Point mutations in a nanobody designed against UPF0260 protein U91I_02335

The target was the UPF0260 protein U91I_02335 from Alphaproteobacteria.

Target sequence: MVDAPYWKTKTLEQMSPTEWESLCDGCGKCCVFTLEDADNGQLYRTDVACKLLDGKTGLCSDYANRKKHVPDCVKLTPKKVPKLDWLPTTCAYRLVANGEDLRWWHPLVSGDPKTVHVANASVRNKTRPQGRMKEAGLMKRIVQWPDPLDKPPKGYKRKRSKS

Starting nanobody, numbered sequentially along the chain: QVQLVESGGGSVQPGESLRLSCQASGRNSFKTDMAWYRQAPGKQRELVARISILGSTTYGDSAWGRFTISRDNTRNTVYLQMTSLNVEDTAVYYCNGVRRIYVGADDRGDYWGRGTQVTVSS

A model of the two together, with the target as the first chain:
Amino acid sequence: MVDAPYWKTKTLEQMSPTEWESLCDGCGKCCVFTLEDADNGQLYRTDVACKLLDGKTGLCSDYANRKKHVPDCVKLTPKKVPKLDWLPTTCAYRLVANGEDLRWWHPLVSGDPKTVHVANASVRNKTRPQGRMKEAGLMKRIVQWPDPLDKPPKGYKRKRSKS
Amino acid sequence: QVQLVESGGGSVQPGESLRLSCQASGRNSFKTDMAWYRQAPGKQRELVARISILGSTTYGDSAWGRFTISRDNTRNTVYLQMTSLNVEDTAVYYCNGVRRIYVGADDRGDYWGRGTQVTVSS
Repeated sequence: MVDAPYWKTKTLEQMSPTEWESLCDGCGKCCVFTLEDADNGQLYRTDVACKLLDGKTGLCSDYANRKKHVPDCVKLTPKKVPKLDWLPTTCAYRLVANGEDLRWWHPLVSGDPKTVHVANASVRNKTRPQGRMKEAGLMKRIVQWPDPLDKPPKGYKRKRSKS
Repeated sequence: QVQLVESGGGSVQPGESLRLSCQASGRNSFKTDMAWYRQAPGKQRELVARISILGSTTYGDSAWGRFTISRDNTRNTVYLQMTSLNVEDTAVYYCNGVRRIYVGADDRGDYWGRGTQVTVSS
């Protein structure tokens, strides 16, 4: 009998630490500043990144110590994920918590860590650092992040495993 | 994880003034819009005044022209200066903070103080 992948058979609470961390697709979307409209609660994403986000990789530059530098940075837990309505709609933790499957471009599905970028699901090479930017500057950086590709682009080939 | 503590309430006579204070503490208290709300017995909670992170102000109908909201970001304190008080201003006044700017935050944040009583009577 073929074993189903752990994200289809386990709840978030049942995952090991390794399984939990492997759900992150490296999109970097949770590491850009978000603004909330005071009147209607609407969320607006910016292209301005957390000081720890490496813009060339889309990954946190010091994940293990991130709260020392950014004390309010999220630590995702199974209990918190359903309550964080600001998580990107493409976030694997959010998808699995809602009973949805991982997308074609997720590294666990594709076998390739770069497919999140190929699908236009990541912020890699599309952000700028906060620098000395303050609130008014952030408001000028509101952007529309596009929906990821639903299917692999024509001609895209999954990388072969090195055997 | 923002804590809000109001002070400055009390009993006054019509026509007098009061200044309410709200001390904010905790992580990211400086990244919130702040507001004063009030609730009189038997009435719904209503906005009195709001001040954005950038200092922009908005006033509820009952407060316009008589009340002034201000903030001191170095002390993490928001004030409501109330003048020309009348009996209809009798209420519990609540400080409110809402986080408007964040990146990957544990807590999206809608914070309320416990309130301070203002009583206007002759």

All structures and changes in binding described here came from computation rather than measurement.

Round 1 introduced A105V in the binder's CDR3, after which the binder was predicted to bind the target more strongly. Both alanine and valine formed a backbone hydrogen bond to target W86, so the local contacts did not explain the gain. Elsewhere, binder L54 came to rest against target A136, and binder I101 against target F33, which may reflect a closer overall fit. This variant became the parent sequence.

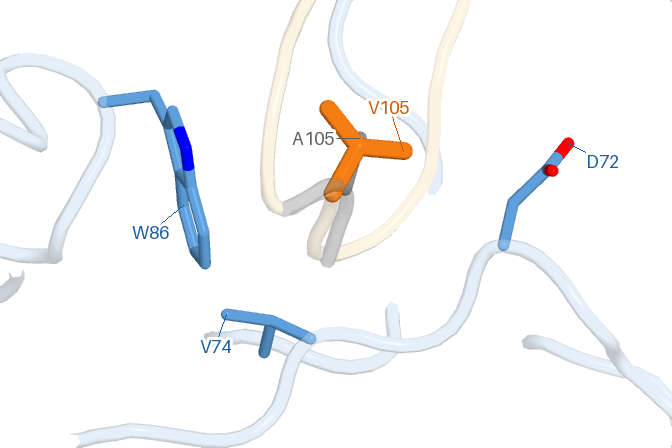
A105V near target D72, V74 and W86, with the old side chain in gray, the new one in orange and target residues in blue. Here and below, any dashes link polar atoms that lie close in one sampled model; the text goes by what most predictions agree on, which may be fewer bonds.

In round 2, modeling suggested that the binder lost much of its affinity upon the CDR3 mutation R108Y. The arginine had formed salt bridges with target E36 and D85 and lain against W86. The variant could not be placed reliably on the target, probably because a neutral ring cannot replace a positive charge between acidic side chains. The parent sequence was kept.

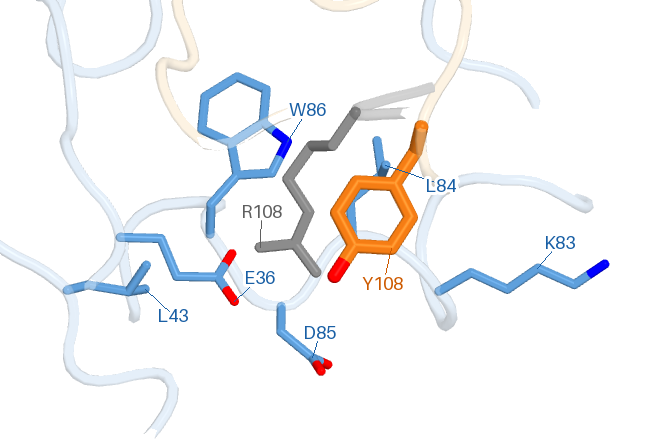
R108Y with target E36, D85 and W86.

Round 3 tested I101N, also in CDR3, which was predicted to weaken binding severely. The isoleucine had nestled among target F33, L35, E135 and L138, a largely hydrophobic patch, whereas the variant had no dependable binding pose. Asparagine likely fitted poorly because burying its polar amide costs hydrogen bonds to water. The mutation was discarded.

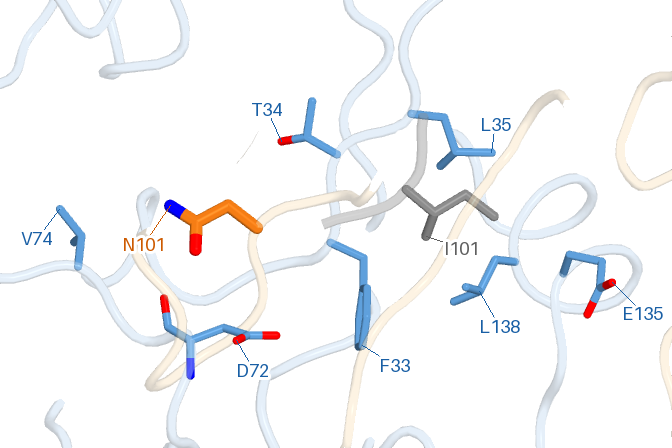
I101N, overlaid on the pose of the parent sequence, with target F33, L35, E135 and L138.

Given F30V in CDR1 in round 4, the expected binding was essentially unaltered. Phenylalanine and valine each only grazed target E135, so in this pose the aromatic ring appeared to add little. The parent sequence retained F30.

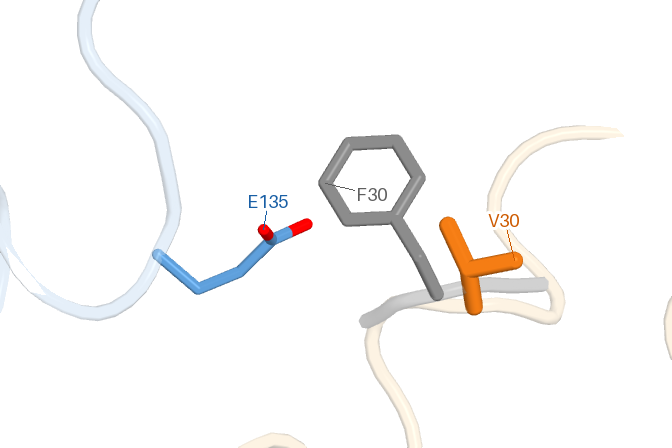
F30V beside target E135.

In round 5, the modeled complex bearing the CDR1 mutation N28S was about as tight as that of the parent sequence. The asparagine had formed a hydrogen bond to target D72, which the shorter serine scarcely reached. That bond was probably worth little, as is common where water can substitute for a polar partner. N28S was not adopted.

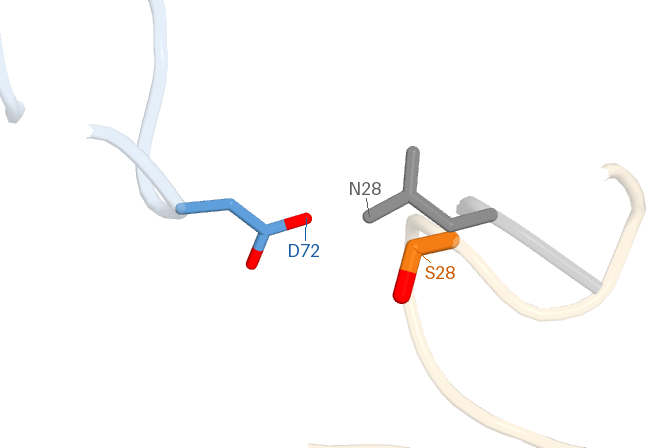
N28S beside target D72.

Following I53V in CDR2 in round 6, the binder was predicted to bind about as strongly as before. Shortening the side chain reduced its contact with target E135 to a light touch, while binder D106 gained packing against target K80. The isoleucine's extra methyl group seemed dispensable in this pose, and the parent sequence was unchanged.

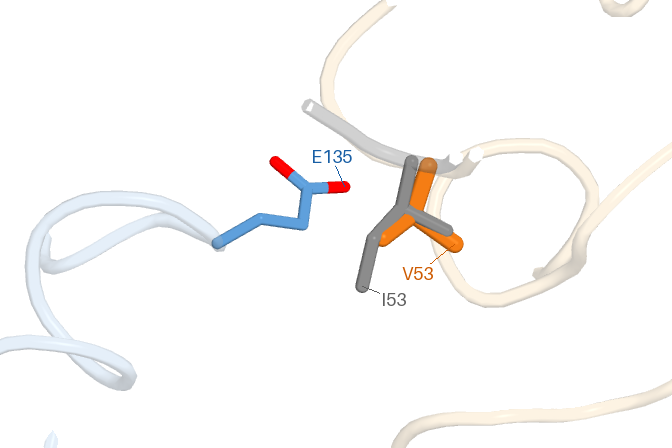
I53V beside target E135.

For round 7, modeling suggested that the binder retained its affinity upon G104R in CDR3. The glycine had formed main-chain hydrogen bonds with target C30 and V74. Arginine kept the bond with V74, added a further hydrogen bond to that residue's backbone and lay against target C30, C73 and W86. However, it lost the C30 hydrogen bond and brought a positive charge near target R66. Binder D106 also gave up its salt bridge with target K67 and its hydrogen bond to the K75 backbone, while gaining packing against K80. These gains and losses may have canceled, and G104 was kept.

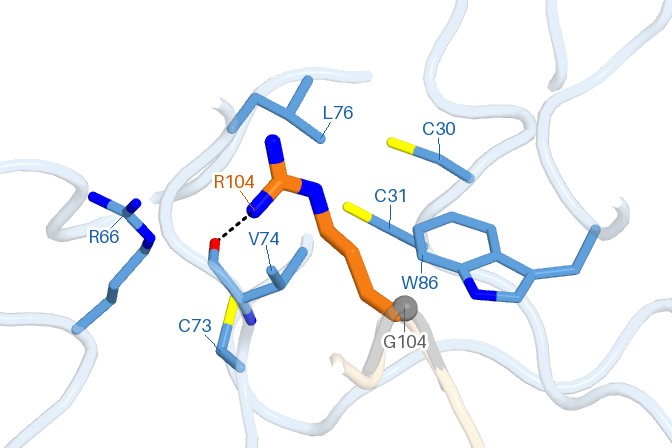
G104R with target C30, R66, C73, V74 and W86.

In round 8, the CDR3 mutation R99I weakened the computed binding. The arginine had formed a salt bridge with target D72, whereas isoleucine made only marginal contact with target E36. A short hydrophobic side chain presumably offered these acidic surroundings nothing to replace the ion pair. The mutation was dropped.

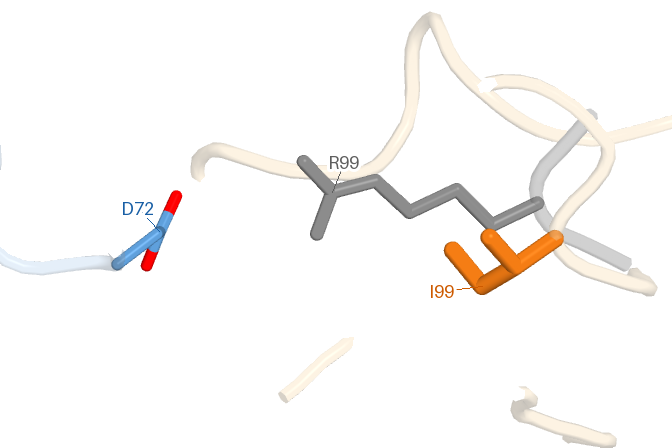
R99I near target D72.

Given R100Y at the next CDR3 position in round 9, the expected binding was greatly diminished. R100 had engaged target E36 through both a main-chain hydrogen bond and a salt bridge, and had rested against E36 and A38. With tyrosine, no convincing complex emerged. The loss of charge, the rigid bulk of the ring, or both may have disrupted the pairing with this target strand. The parent sequence was retained.

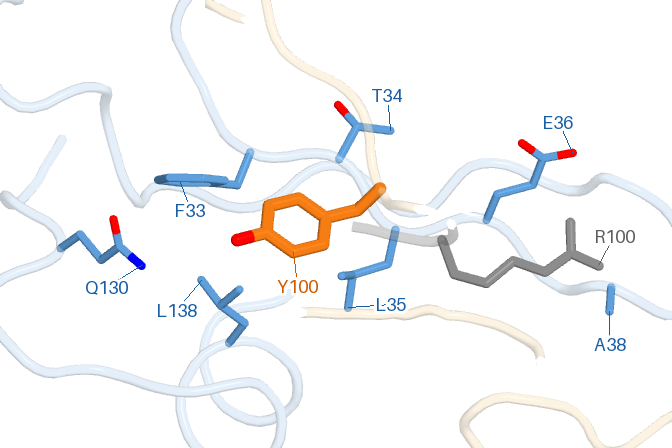
R100Y with target L35, E36 and A38.

In round 10, the modeled complex bearing V103A in CDR3 was tighter than that of the parent sequence. Valine had contacted target C31, V32 and F33, while alanine touched only F33, and the binder shifted on the target. Binder F30 now lay against target A136 and M139, and binder D33 moved close to the similarly charged target D37. Binder N28 lost its hydrogen bond to target D72, and binder L54 left target E135 and A136. The smaller side chain may have let the binder settle into a better overall position despite these costs. This variant became the parent sequence.

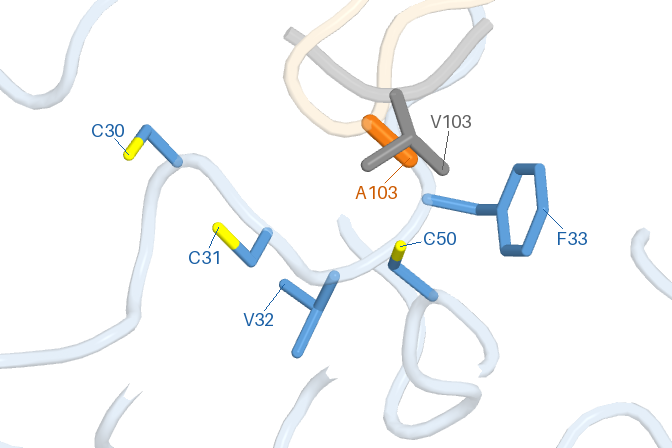
V103A with target C31, V32 and F33.

Following F30P in CDR1 in round 11, the binder was predicted to bind more weakly. In the shifted pose, F30 had covered target E135, A136 and M139, whereas proline made no lasting contact. A new hydrogen bond from binder D33 to the backbone of target D39 did not compensate. Since valine had been tolerated before the shift, the loss could reflect the ring's new packing role, proline's constraint on the loop, or both. F30 was kept.

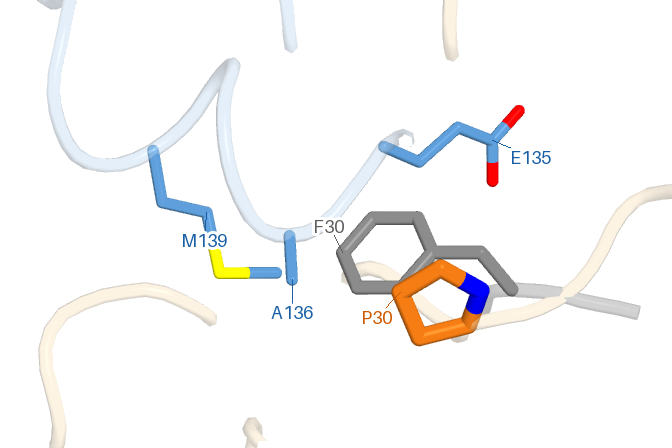
F30P with target E135, A136 and M139.

In round 12, modeling suggested that the binder gained affinity upon D33N in CDR1. The aspartate had lain against target D37 and A38 and formed a hydrogen bond to the A38 backbone, but its negative charge sat close to that of D37. Asparagine preserved the packing and the bond to A38, and added hydrogen bonds to target D37 and D39. A neutral amide of nearly the same shape thus appeared to turn repulsion into attraction. The mutation was carried into the parent sequence.

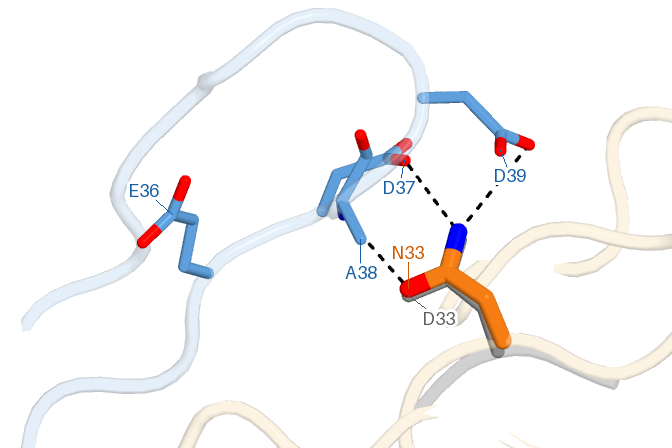
D33N with target D37, A38 and D39.

Round 13 tested the neighboring CDR1 mutation T32A, which was predicted to weaken binding. Threonine had formed a hydrogen bond to the backbone of target E36, while alanine, lacking a hydroxyl group, merely brushed that residue. Binder I53 gained contact with target D37, but this apparently did not offset the lost bond. T32 was retained.

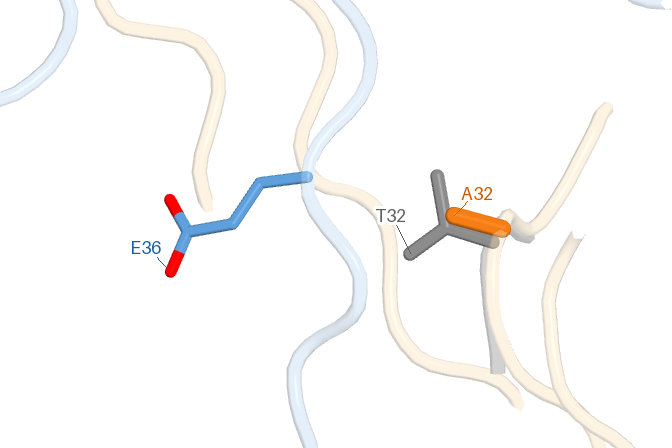
T32A beside target E36.

Given I53L in CDR2 in round 14, the expected binding was about the same. In the shifted pose, isoleucine sat against target L35, Y44 and M139. Leucine kept these contacts and also reached target D37, suggesting that this hydrophobic patch accepted either branching pattern. The parent sequence kept I53.

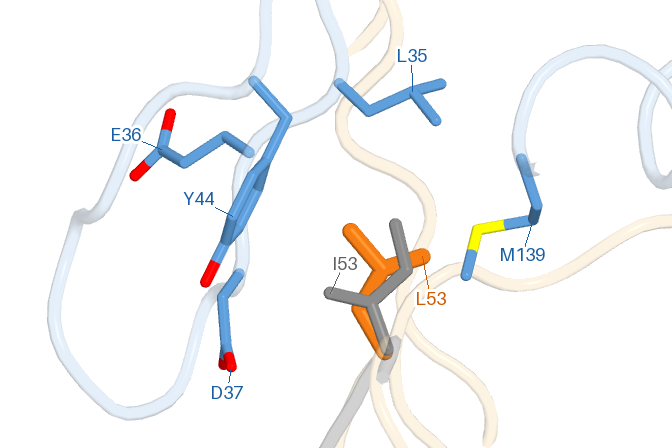
I53L with target L35, D37, Y44 and M139.

In round 15, the complex bearing I101Y in CDR3 was predicted to be far looser than that of the parent sequence. Isoleucine had fitted against target F33 and L35, and the tyrosine variant found no reliable position on the target. Taken with I101N, this suggested that the site needed a side chain both nonpolar and compact, with tyrosine probably too large. The mutation was discarded.

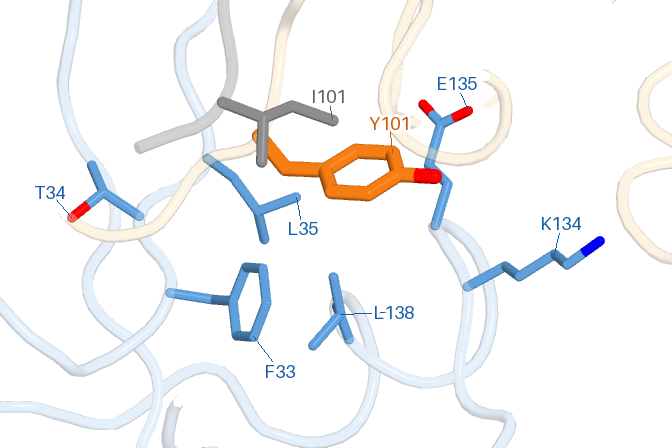
I101Y with target F33 and L35.

Following R100K in CDR3 in round 16, the binder was predicted to bind about as strongly as before. In this parent sequence, R100 lay against target E36 and paired with its main chain, but no longer formed a salt bridge. Lysine kept these contacts, formed a salt bridge with E36 and touched target A38. Binder R108 meanwhile lost its own salt bridge to E36, so one ion pair may simply have replaced another, and binder I53 gained contact with target D37. Unlike tyrosine, a long, flexible, basic side chain was tolerated here, but R100K was not adopted.

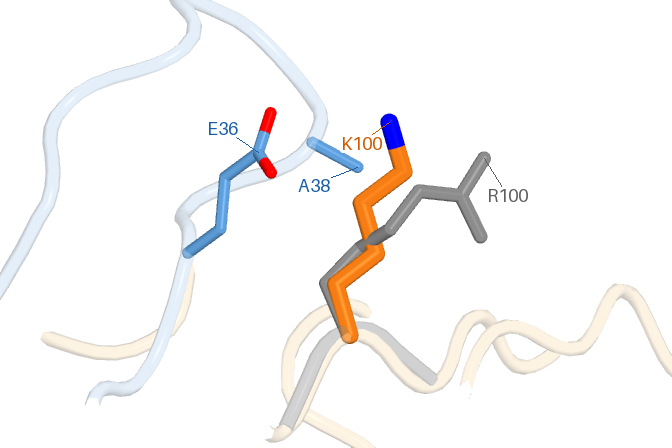
R100K with target E36 and A38.

The best design overall was the parent sequence established in round 12, carrying D33N, V103A and A105V. Its predicted binding was far stronger than that of the starting nanobody, and its interface was modeled with confidence.

Final sequence: QVQLVESGGGSVQPGESLRLSCQASGRNSFKTNMAWYRQAPGKQRELVARISILGSTTYGDSAWGRFTISRDNTRNTVYLQMTSLNVEDTAVYYCNGVRRIYAGVDDRGDYWGRGTQVTVSS

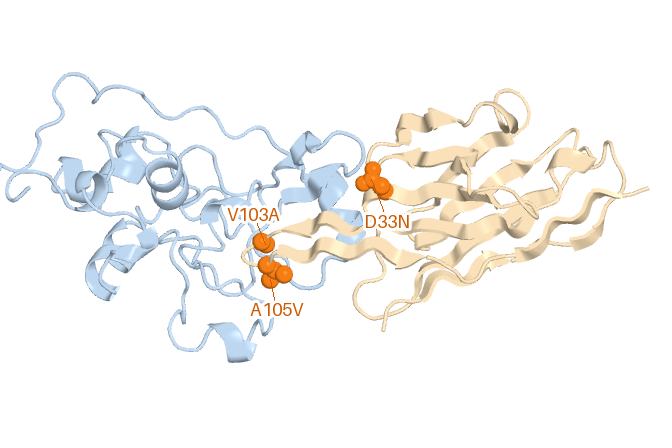
The final complex, with the target in pale blue, the binder in pale orange and the side chains that differ from the start as orange spheres.

Overall, the predictions favored a binder whose CDR3 paired along the target's strand at T34 to E36. In the final model, binder R100 and Y102 formed main-chain hydrogen bonds with target E36 and T34, respectively, and binder G104 did so with target C30 and V74. Along this stretch, the predictions favored a compact hydrophobic side chain at binder position 101, against target F33 and L35, and alanine over valine at 103. Valine was preferred to alanine at 105, where it finally rested on target D72.

The target's acidic residues were best met by basic side chains or neutral hydrogen-bond donors. The predictions favored arginine at binder position 108, facing target E36 and D85, arginine at 99, paired with target D72 before the shift and E135 in the final model, and arginine or lysine at 100. In CDR1, they favored threonine at 32 for the backbone of target E36, and asparagine at 33 for target D37 and D39. Hydrophobic packing completed the interface, with binder F30 on target A136 and M139, and isoleucine or leucine at 53 on target L35, Y44 and M139.

The predictions argued most strongly against a polar or bulky aromatic residue at binder position 101 and against tyrosine at 100 or 108. They also disfavored removing the charge at 99 or the hydroxyl at 32, placing proline at 30, and leaving a negative charge at 33 beside target D37.